Engineer: The target is a fibronectin type III domain-containing protein from Bacillus, possibly just one domain of it: MKSKAVEFVTPPKAPENFQYQDLKNKSVKLTWDTVSGAQKYRVYRFSVKIAEVSNPSWSTTYLTPGTAYNFFVTAVGEGGESKQSNWIYFTAPKE

The starting minibinder has 92 residues: HPLTLDEQMERMARKSVRTQLRMNGLRVSRRRLHEVVARELRALRRVAARGGMPREELIMRILDAGERVFERFKAELAASGEANSEVVADDD

Modelled complex:
Amino acid sequence: MKSKAVEFVTPPKAPENFQYQDLKNKSVKLTWDTVSGAQKYRVYRFSVKIAEVSNPSWSTTYLTPGTAYNFFVTAVGEGGESKQSNWIYFTAPKE
Amino acid sequence: HPLTLDEQMERMARKSVRTQLRMNGLRVSRRRLHEVVARELRALRRVAARGGMPREELIMRILDAGERVFERFKAELAASGEANSEVVADDD
Repeated sequence: MKSKAVEFVTPPKAPENFQYQDLKNKSVKLTWDTVSGAQKYRVYRFSVKIAEVSNPSWSTTYLTPGTAYNFFVTAVGEGGESKQSNWIYFTAPKE
Repeated sequence: HPLTLDEQMERMARKSVRTQLRMNGLRVSRRRLHEVVARELRALRRVAARGGMPREELIMRILDAGERVFERFKAELAASGEANSEVVADDD
């Protein structure tokens, strides 16, 4: 038998418990659970990739006060990119 | 032939607006989308052309412009009295 059931490695599972915290008028921290098999994570705003990170977190100081945001993340491993996490939504405070 | 910076910025903003429109069951003509996005990005393009803005910041400003365009369309469609607002060309 020359091939095995996993000749092509499957993508990681979608990140879970994707959340935001420490939301201020220009900054926020996003966190999610570590995904087994992930080599990196991709952060998306409005379905546009805005960052790739090695740890299950991402922060920014480039929010615009009063602007609404939505994000999701994916995990990337040997088998490719996972499906999307849950989406999160928030509006940056004006102050 | 690689895209110019302006073309990259407009495509990114349009993608974000299309996503939000789709999520909300709203449609806007392709011509109107292109026109409004280009107009909204005008000032940012001038700043970006001078250089020096961190890449993350530029991306966030482009998507901020996309959000403003989306909110404008949403307000326009609501003011026109409803679900029978302008429906134009698909964009699969």

Where do they meet?

Analyst: Binder helix 1 lies against the target's Phe46, Ser47, Val48, Trp87 and Tyr89. Helix 3 covers the target's strand residues Arg45, Ile50 and Tyr69 and loop residues Tyr62 and Thr64. Nothing here is measured: the structures are predicted, and each effect is called from a model's score for the interface.

Engineer: What does p.Met60Ile do in binder helix 3?

Analyst: It ranks lower than the start. Methionine rests against target Arg45, Tyr62 and Tyr69. Isoleucine keeps the backbone hydrogen bond to Arg45, but its side chain meets only target Thr60 and Tyr62. The shorter, branched shape probably lacks the reach.

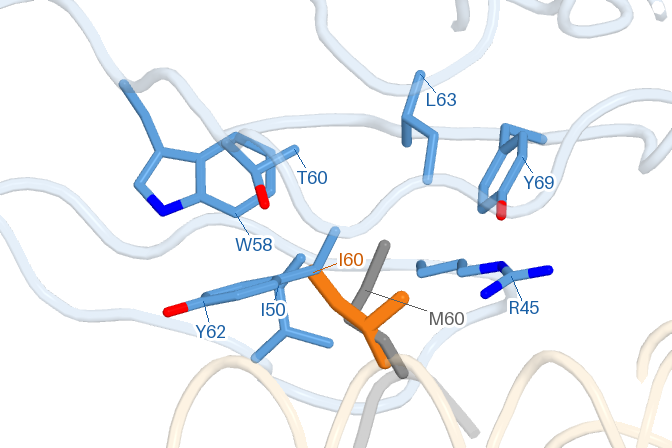
Binder p.Met60Ile near target Arg45, Tyr62 and Tyr69, with the old side chain gray, the new one orange and target residues blue. Dashes in these pictures mark polar contacts in a single prediction; only those that persist from model to model count as bonds in the text.

Engineer: And next door, p.Arg61Tyr?

Analyst: The ranking hardly moves. Arginine's hydrogen bonds to target Thr64 and the Tyr62 backbone disappear, and tyrosine only grazes those residues. The bonds appear dispensable.

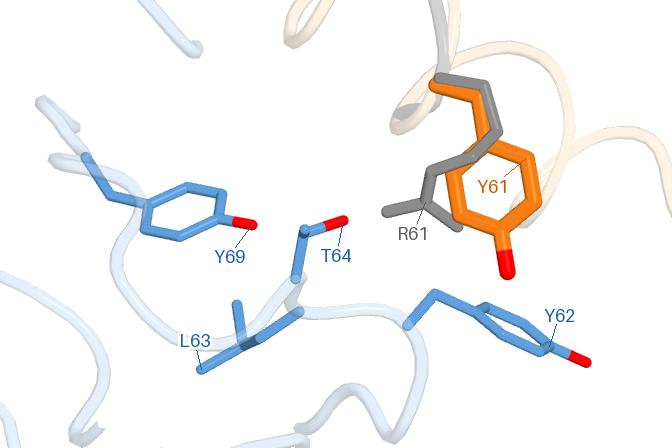
Binder p.Arg61Tyr beside target Tyr62 and Thr64.

Engineer: What about p.Met60Arg?

Analyst: The modelled interaction gets much weaker. Arginine retains only the contact with target Tyr62, while binder Glu57 and Arg61 lose their contacts too. It has length, but its positive charge probably suits a spot beside target Arg45 poorly.

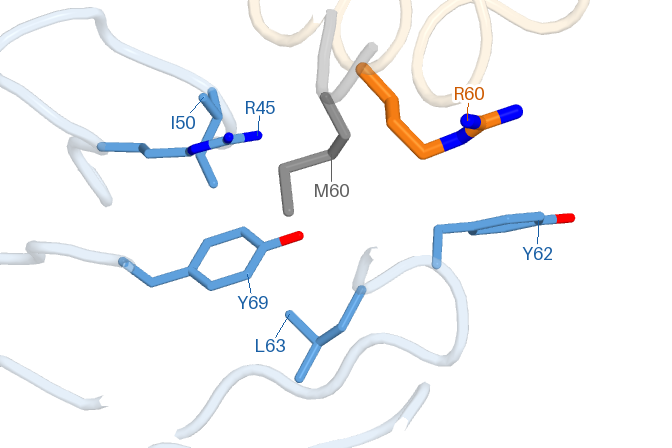
Binder p.Met60Arg with target Arg45, Tyr62 and Tyr69.

Engineer: How does p.Lys15Arg/p.Glu56Gln/p.Leu63Ala/p.Glu67Gln fare?

Analyst: This candidate is about level with the start. Binder Gln67 gains hydrogen bonds to target Arg45 and the Ala68 backbone, and Ala63 still touches target Arg45 and Val48. However, binder Arg15 loses lysine's hold on target Ser47 and Val48, and Gln56 drops the bond to target Thr60. Gains and losses may cancel.

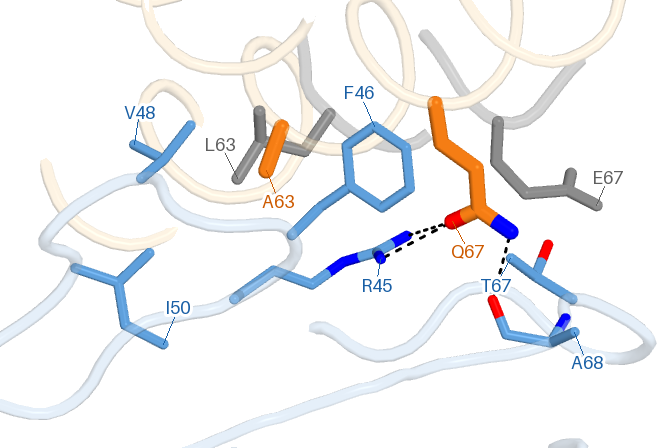
Binder p.Leu63Ala/p.Glu67Gln near target Arg45, Val48 and Ala68.

Engineer: In helix 1, what does p.Met23Trp do?

Analyst: The score is essentially unchanged. Methionine touches target Trp87 and Tyr89, whereas tryptophan lies against Phe46, Asn70 and Trp87. This aromatic patch seems to accommodate a larger ring without rewarding it.

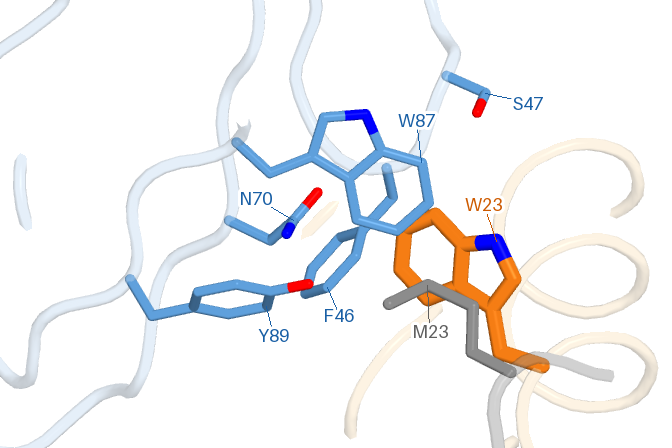
Binder p.Met23Trp among target Phe46, Asn70, Trp87 and Tyr89.

Engineer: And p.Ser16Lys/p.Pro54His/p.Glu56Lys/p.Met60Asn?

Analyst: It is far less likely to bind, by the model. Binder Lys16 brings positive charge close to target Arg45. Binder Asn60 hydrogen-bonds to target Arg45, Thr64 and Tyr69, but gives up methionine's packing against Arg45 and Tyr69. Repulsion and lost packing are both plausible causes, though neither is isolated.

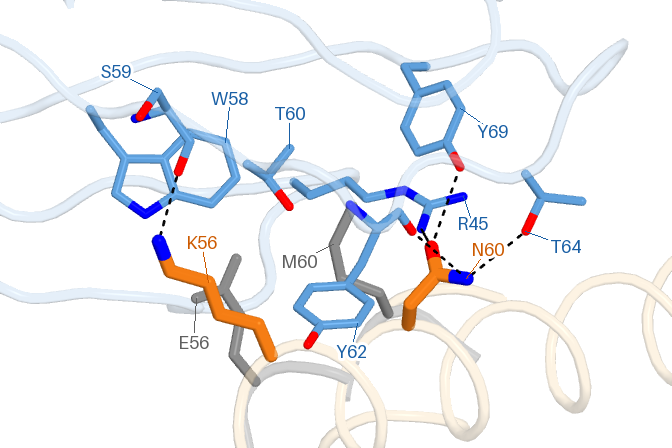
Binder p.Glu56Lys/p.Met60Asn near target Arg45, Ser59, Tyr62 and Tyr69.

Engineer: What happens with p.Pro54Thr/p.Glu56Asp/p.Glu57Asp/p.Met60Asn?

Analyst: It ranks far lower. The model cannot place the binder reliably, so there are no new contacts to interpret. The mutations shorten three side chains that lay against target Tyr62, which could matter.

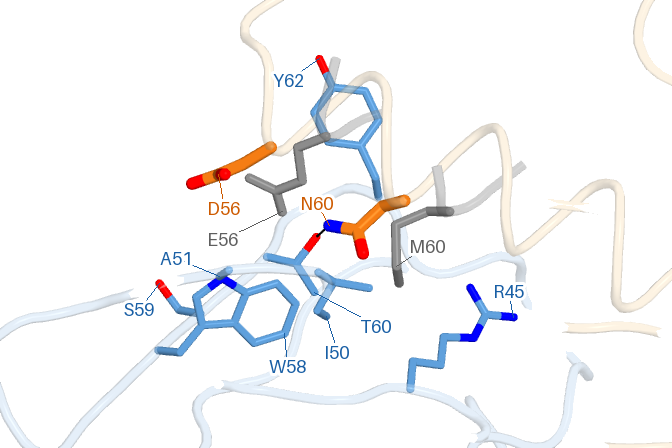
Binder p.Glu56Asp/p.Met60Asn with target Arg45, Thr60 and Tyr62.

Engineer: How about p.Arg61Leu?

Analyst: It ranks about the same as the start. Leucine cannot make arginine's hydrogen bonds and merely brushes target Thr64. As with tyrosine, removing those bonds costs little.

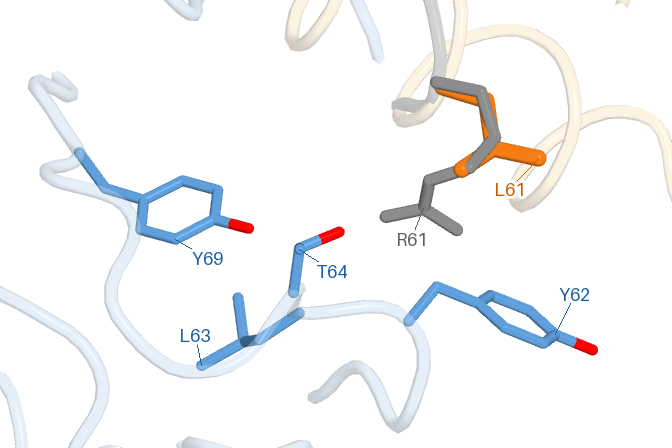
Binder p.Arg61Leu beside target Tyr62 and Thr64.

Engineer: What comes of p.Glu10Arg/p.Lys15Ile/p.Glu67Gln/p.Glu71Lys?

Analyst: It ranks higher and becomes the best design so far. Binder Ile15 loses lysine's backbone bond to target Ser47 but still covers Ser47 and Val48, a reasonable setting for a nonpolar side chain. Binder Thr19 gains a hydrogen bond to that serine. Binder Gln67 trades glutamate's contact with target Thr67 for bonds to Arg45 and the Ala68 backbone. Binder positions 10 and 71 make no lasting contact. No single mutation can take the credit, and all four carry forward.

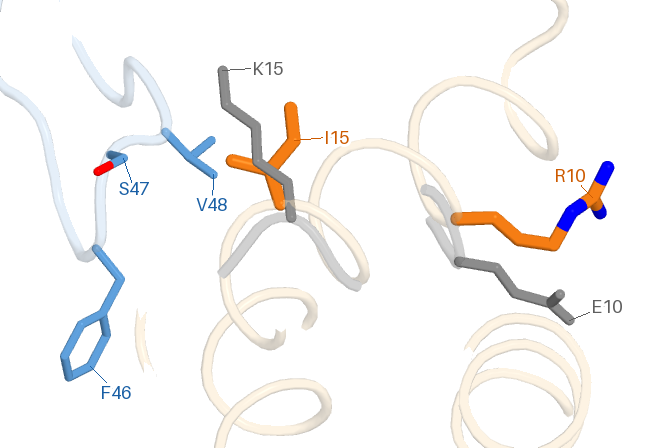
Binder p.Glu10Arg/p.Lys15Ile with target Phe46, Ser47 and Val48.

Engineer: On that design, what about p.Ile15Met/p.Pro54Val/p.Glu57Asp/p.Ile59Met?

Analyst: It is inferior by the score. Binder Met15 keeps target Val48 but loses Ser47. Binder Val54 and Asp57 touch target Tyr62, and Met59 still meets target Ile50. Swapping two isoleucines for flexible methionines may loosen the fit, but the contacts explain little.

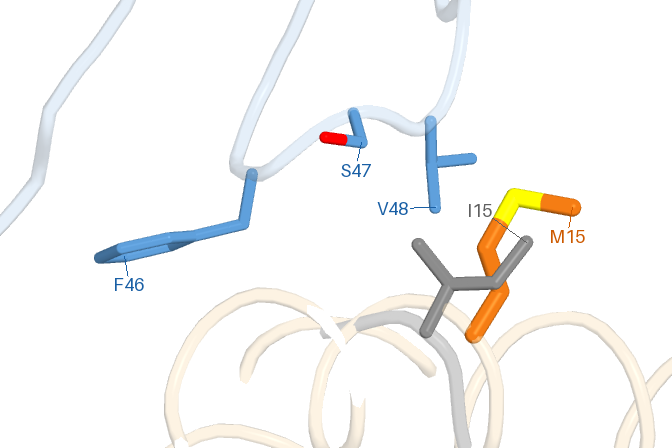
Binder p.Ile15Met beside target Ser47 and Val48.

Engineer: And p.Pro54Asp, in a binder loop?

Analyst: The modelled interaction holds steady. Proline only skims target Tyr62, while aspartate rests against it and forms a hydrogen bond. That bond may only replace one to water, and proline stays.

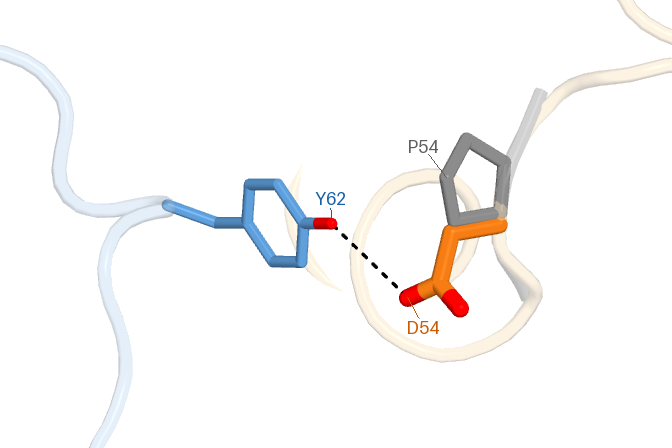
Binder p.Pro54Asp next to target Tyr62.

Engineer: What does p.Gln20Ile/p.Glu56Met/p.Ile59Tyr/p.Arg61Trp do?

Analyst: It is far inferior by the score. Binder Met56 reaches target Trp58 and Tyr59 stays on target Ile50, but Trp61 finds no stable partner. In helix 1, binder Thr19 loses its bonds to target Phe46 and Ser47, and Ile15 slips off Ser47. Added bulk on helix 3 may shift the whole binder.

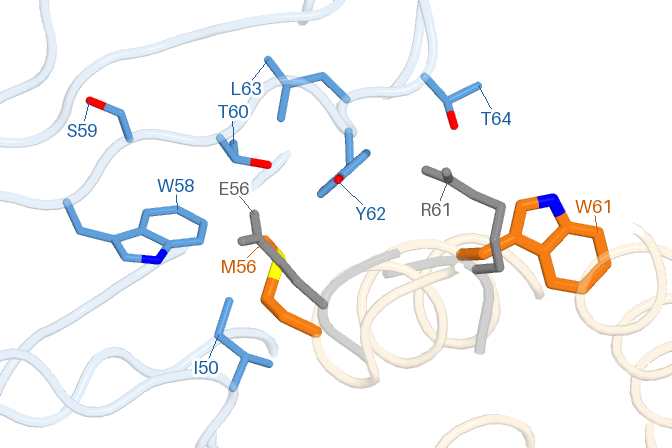
Binder p.Glu56Met/p.Arg61Trp near target Trp58, Tyr62 and Thr64.

Engineer: In helix 2, what about p.Glu40Thr?

Analyst: It is more likely to bind, by the model, and is now the best design so far. Neither side chain has a steady contact with the target. Elsewhere, binder Met23 gains target Asn70 and binder Gln67 gains target Phe46. The effect is presumably indirect, perhaps through how the helices settle.

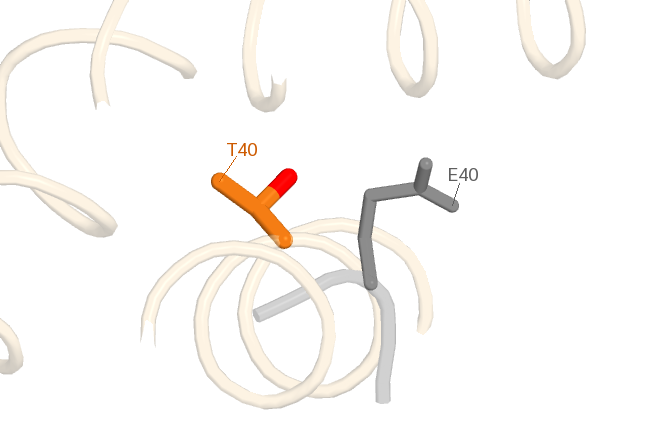
Binder p.Glu40Thr with the old binder overlaid on the new pose and no target residue close enough to draw.

Engineer: With that carried forward, how does p.Thr19Met/p.Pro54Val/p.Leu63Phe/p.Asp64Asn fare?

Analyst: It ranks much lower, and no dependable arrangement of the complex emerges. The mutations remove binder Thr19's hydroxyl and the charge that pairs binder Asp64 with target Arg45. They also put a ring where leucine met target Val48. Their effects cannot be separated.

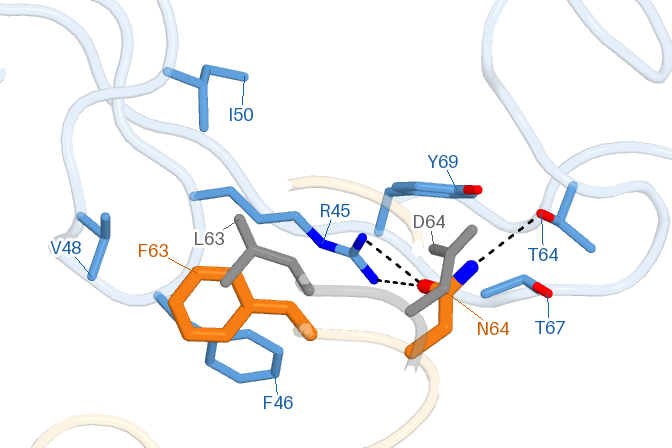
Binder p.Leu63Phe/p.Asp64Asn near target Arg45, Val48 and Thr64.

Engineer: And p.Met12Ser/p.Glu56Ile/p.Glu57Val/p.Leu63Met?

Analyst: The modelled interaction gets weaker. All four positions keep their partners, and binder Met63 adds target Phe46. However, the unchanged binder Met60 loses its packing against target Arg45 and Tyr62, which may be the cost.

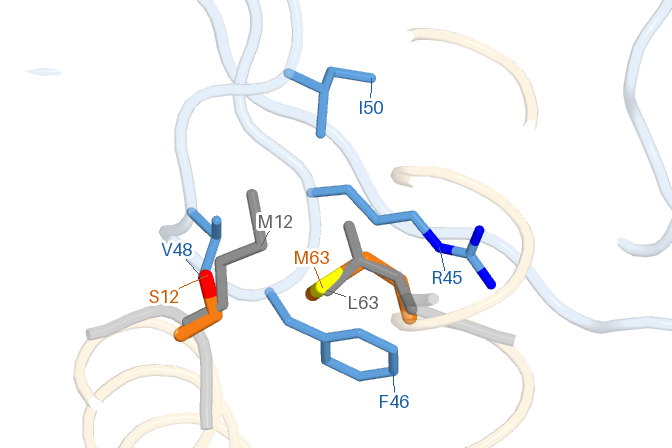
Binder p.Met12Ser/p.Leu63Met with target Arg45, Phe46 and Val48.

Engineer: What about reversing a charge with p.Glu56Arg?

Analyst: It ties, roughly, with the best design so far. Both side chains lie against target Tyr62, so a long chain seems to serve here with either charge.

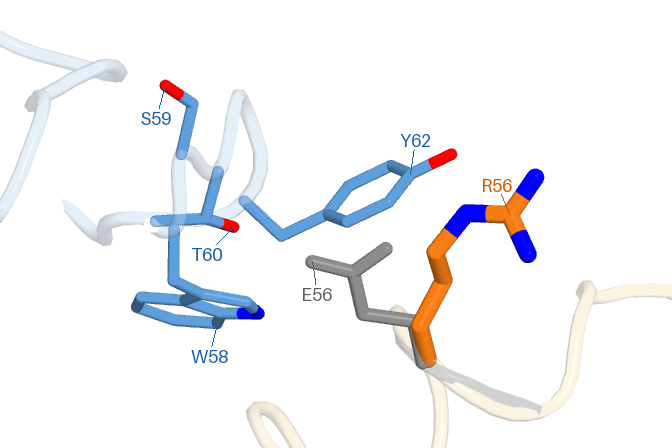
Binder p.Glu56Arg near target Thr60 and Tyr62.

Engineer: How does p.Ser16Gln/p.Gln20Thr/p.Met23Phe/p.Arg61Gly do?

Analyst: By the model, it is less likely to bind. Binder Gln16 gains target Phe46, but Thr20 nearly loses it and Phe23 leaves it for target Trp87 and Tyr89. Binder Gly61 drops the bond to the target's Tyr62 backbone, which seemed expendable earlier. Thinner coverage of Phe46 or glycine loosening helix 3 could be responsible.

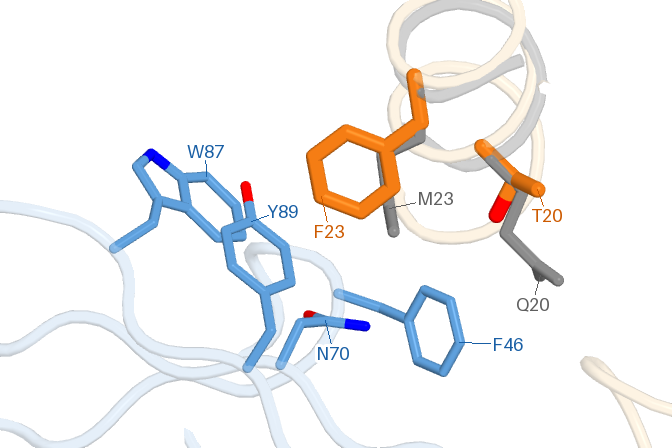
Binder p.Gln20Thr/p.Met23Phe among target Phe46, Trp87 and Tyr89.

Engineer: And p.Ser16Asn/p.Glu57His/p.Ile59Ala/p.Met60Ile?

Analyst: The modelled interaction is much weaker, despite a new hydrogen bond from binder His57 to target Tyr62. Binder Ile60 loses target Arg45 and Tyr69, and Ala59 offers target Ile50 less surface. Isoleucine at 60 ranked lower alone, so it probably contributes here.

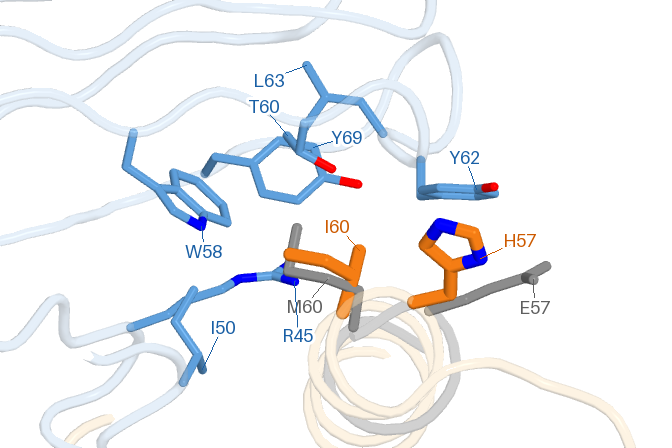
Binder p.Glu57His/p.Met60Ile near target Arg45, Tyr62 and Tyr69.

Engineer: What does p.Asp64Ser do?

Analyst: The ranking stays about the same. Serine replaces the salt bridge to target Arg45 with a hydrogen bond and loses the bond to target Thr64. Binder Arg61 also releases the target's Tyr62 backbone. A neutral polar partner for Arg45 appears sufficient, though aspartate is retained.

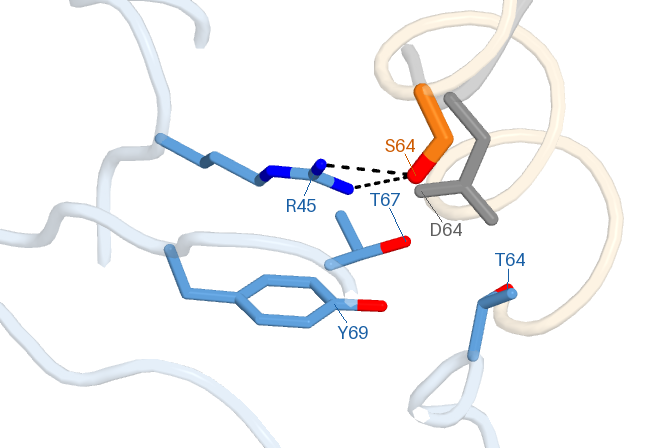
Binder p.Asp64Ser with target Arg45 and Thr64.

Engineer: Which design is best overall?

Analyst: The one carrying p.Glu10Arg/p.Lys15Ile/p.Glu40Thr/p.Glu67Gln/p.Glu71Lys. It ranks far higher than the start and has a confidently predicted interface: HPLTLDEQMRRMARISVRTQLRMNGLRVSRRRLHEVVARTLRALRRVAARGGMPREELIMRILDAGQRVFKRFKAELAASGEANSEVVADDD

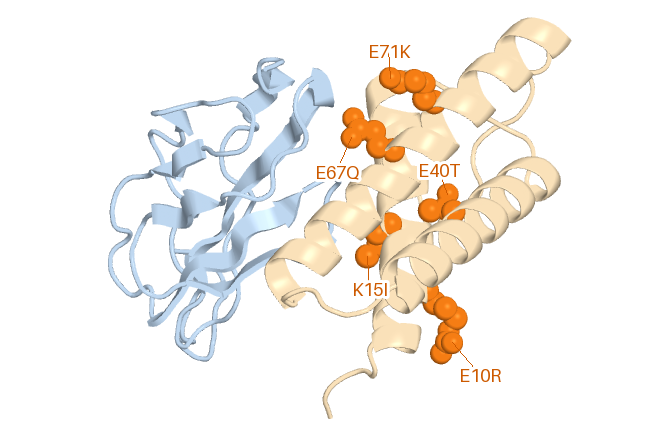
The whole final complex, with the target pale blue, the binder pale orange and side chains that differ from the start as orange spheres.

Engineer: So what does this target want from a binder?

Analyst: The predictions most clearly favor methionine at binder position 60, long and uncharged, spanning target Arg45, Tyr62 and Tyr69. The preferred design surrounds it with nonpolar Ile59 and Leu63, which cover target Ile50 and Val48, and gives target Arg45 polar partners at binder positions 64 and 67. On helix 1, it places Met12 and Ile15 on target Val48, uses Thr19 to hydrogen-bond to target Ser47 and the Phe46 backbone, and lays Gln20 and Met23 against Phe46. Most of these supporting choices rest on grouped mutations, so they are less certain.

Binder positions 23, 54, 56, 61 and 64 tolerate the single substitutions tried, and extra hydrogen bonds alone do not ensure a higher rank. The predictions argue against shortening or charging binder position 60 and, more tentatively, against placing positive charge beside target Arg45, adding several bulky residues to helix 3 at once, or disturbing binder Thr19's hydrogen bonds.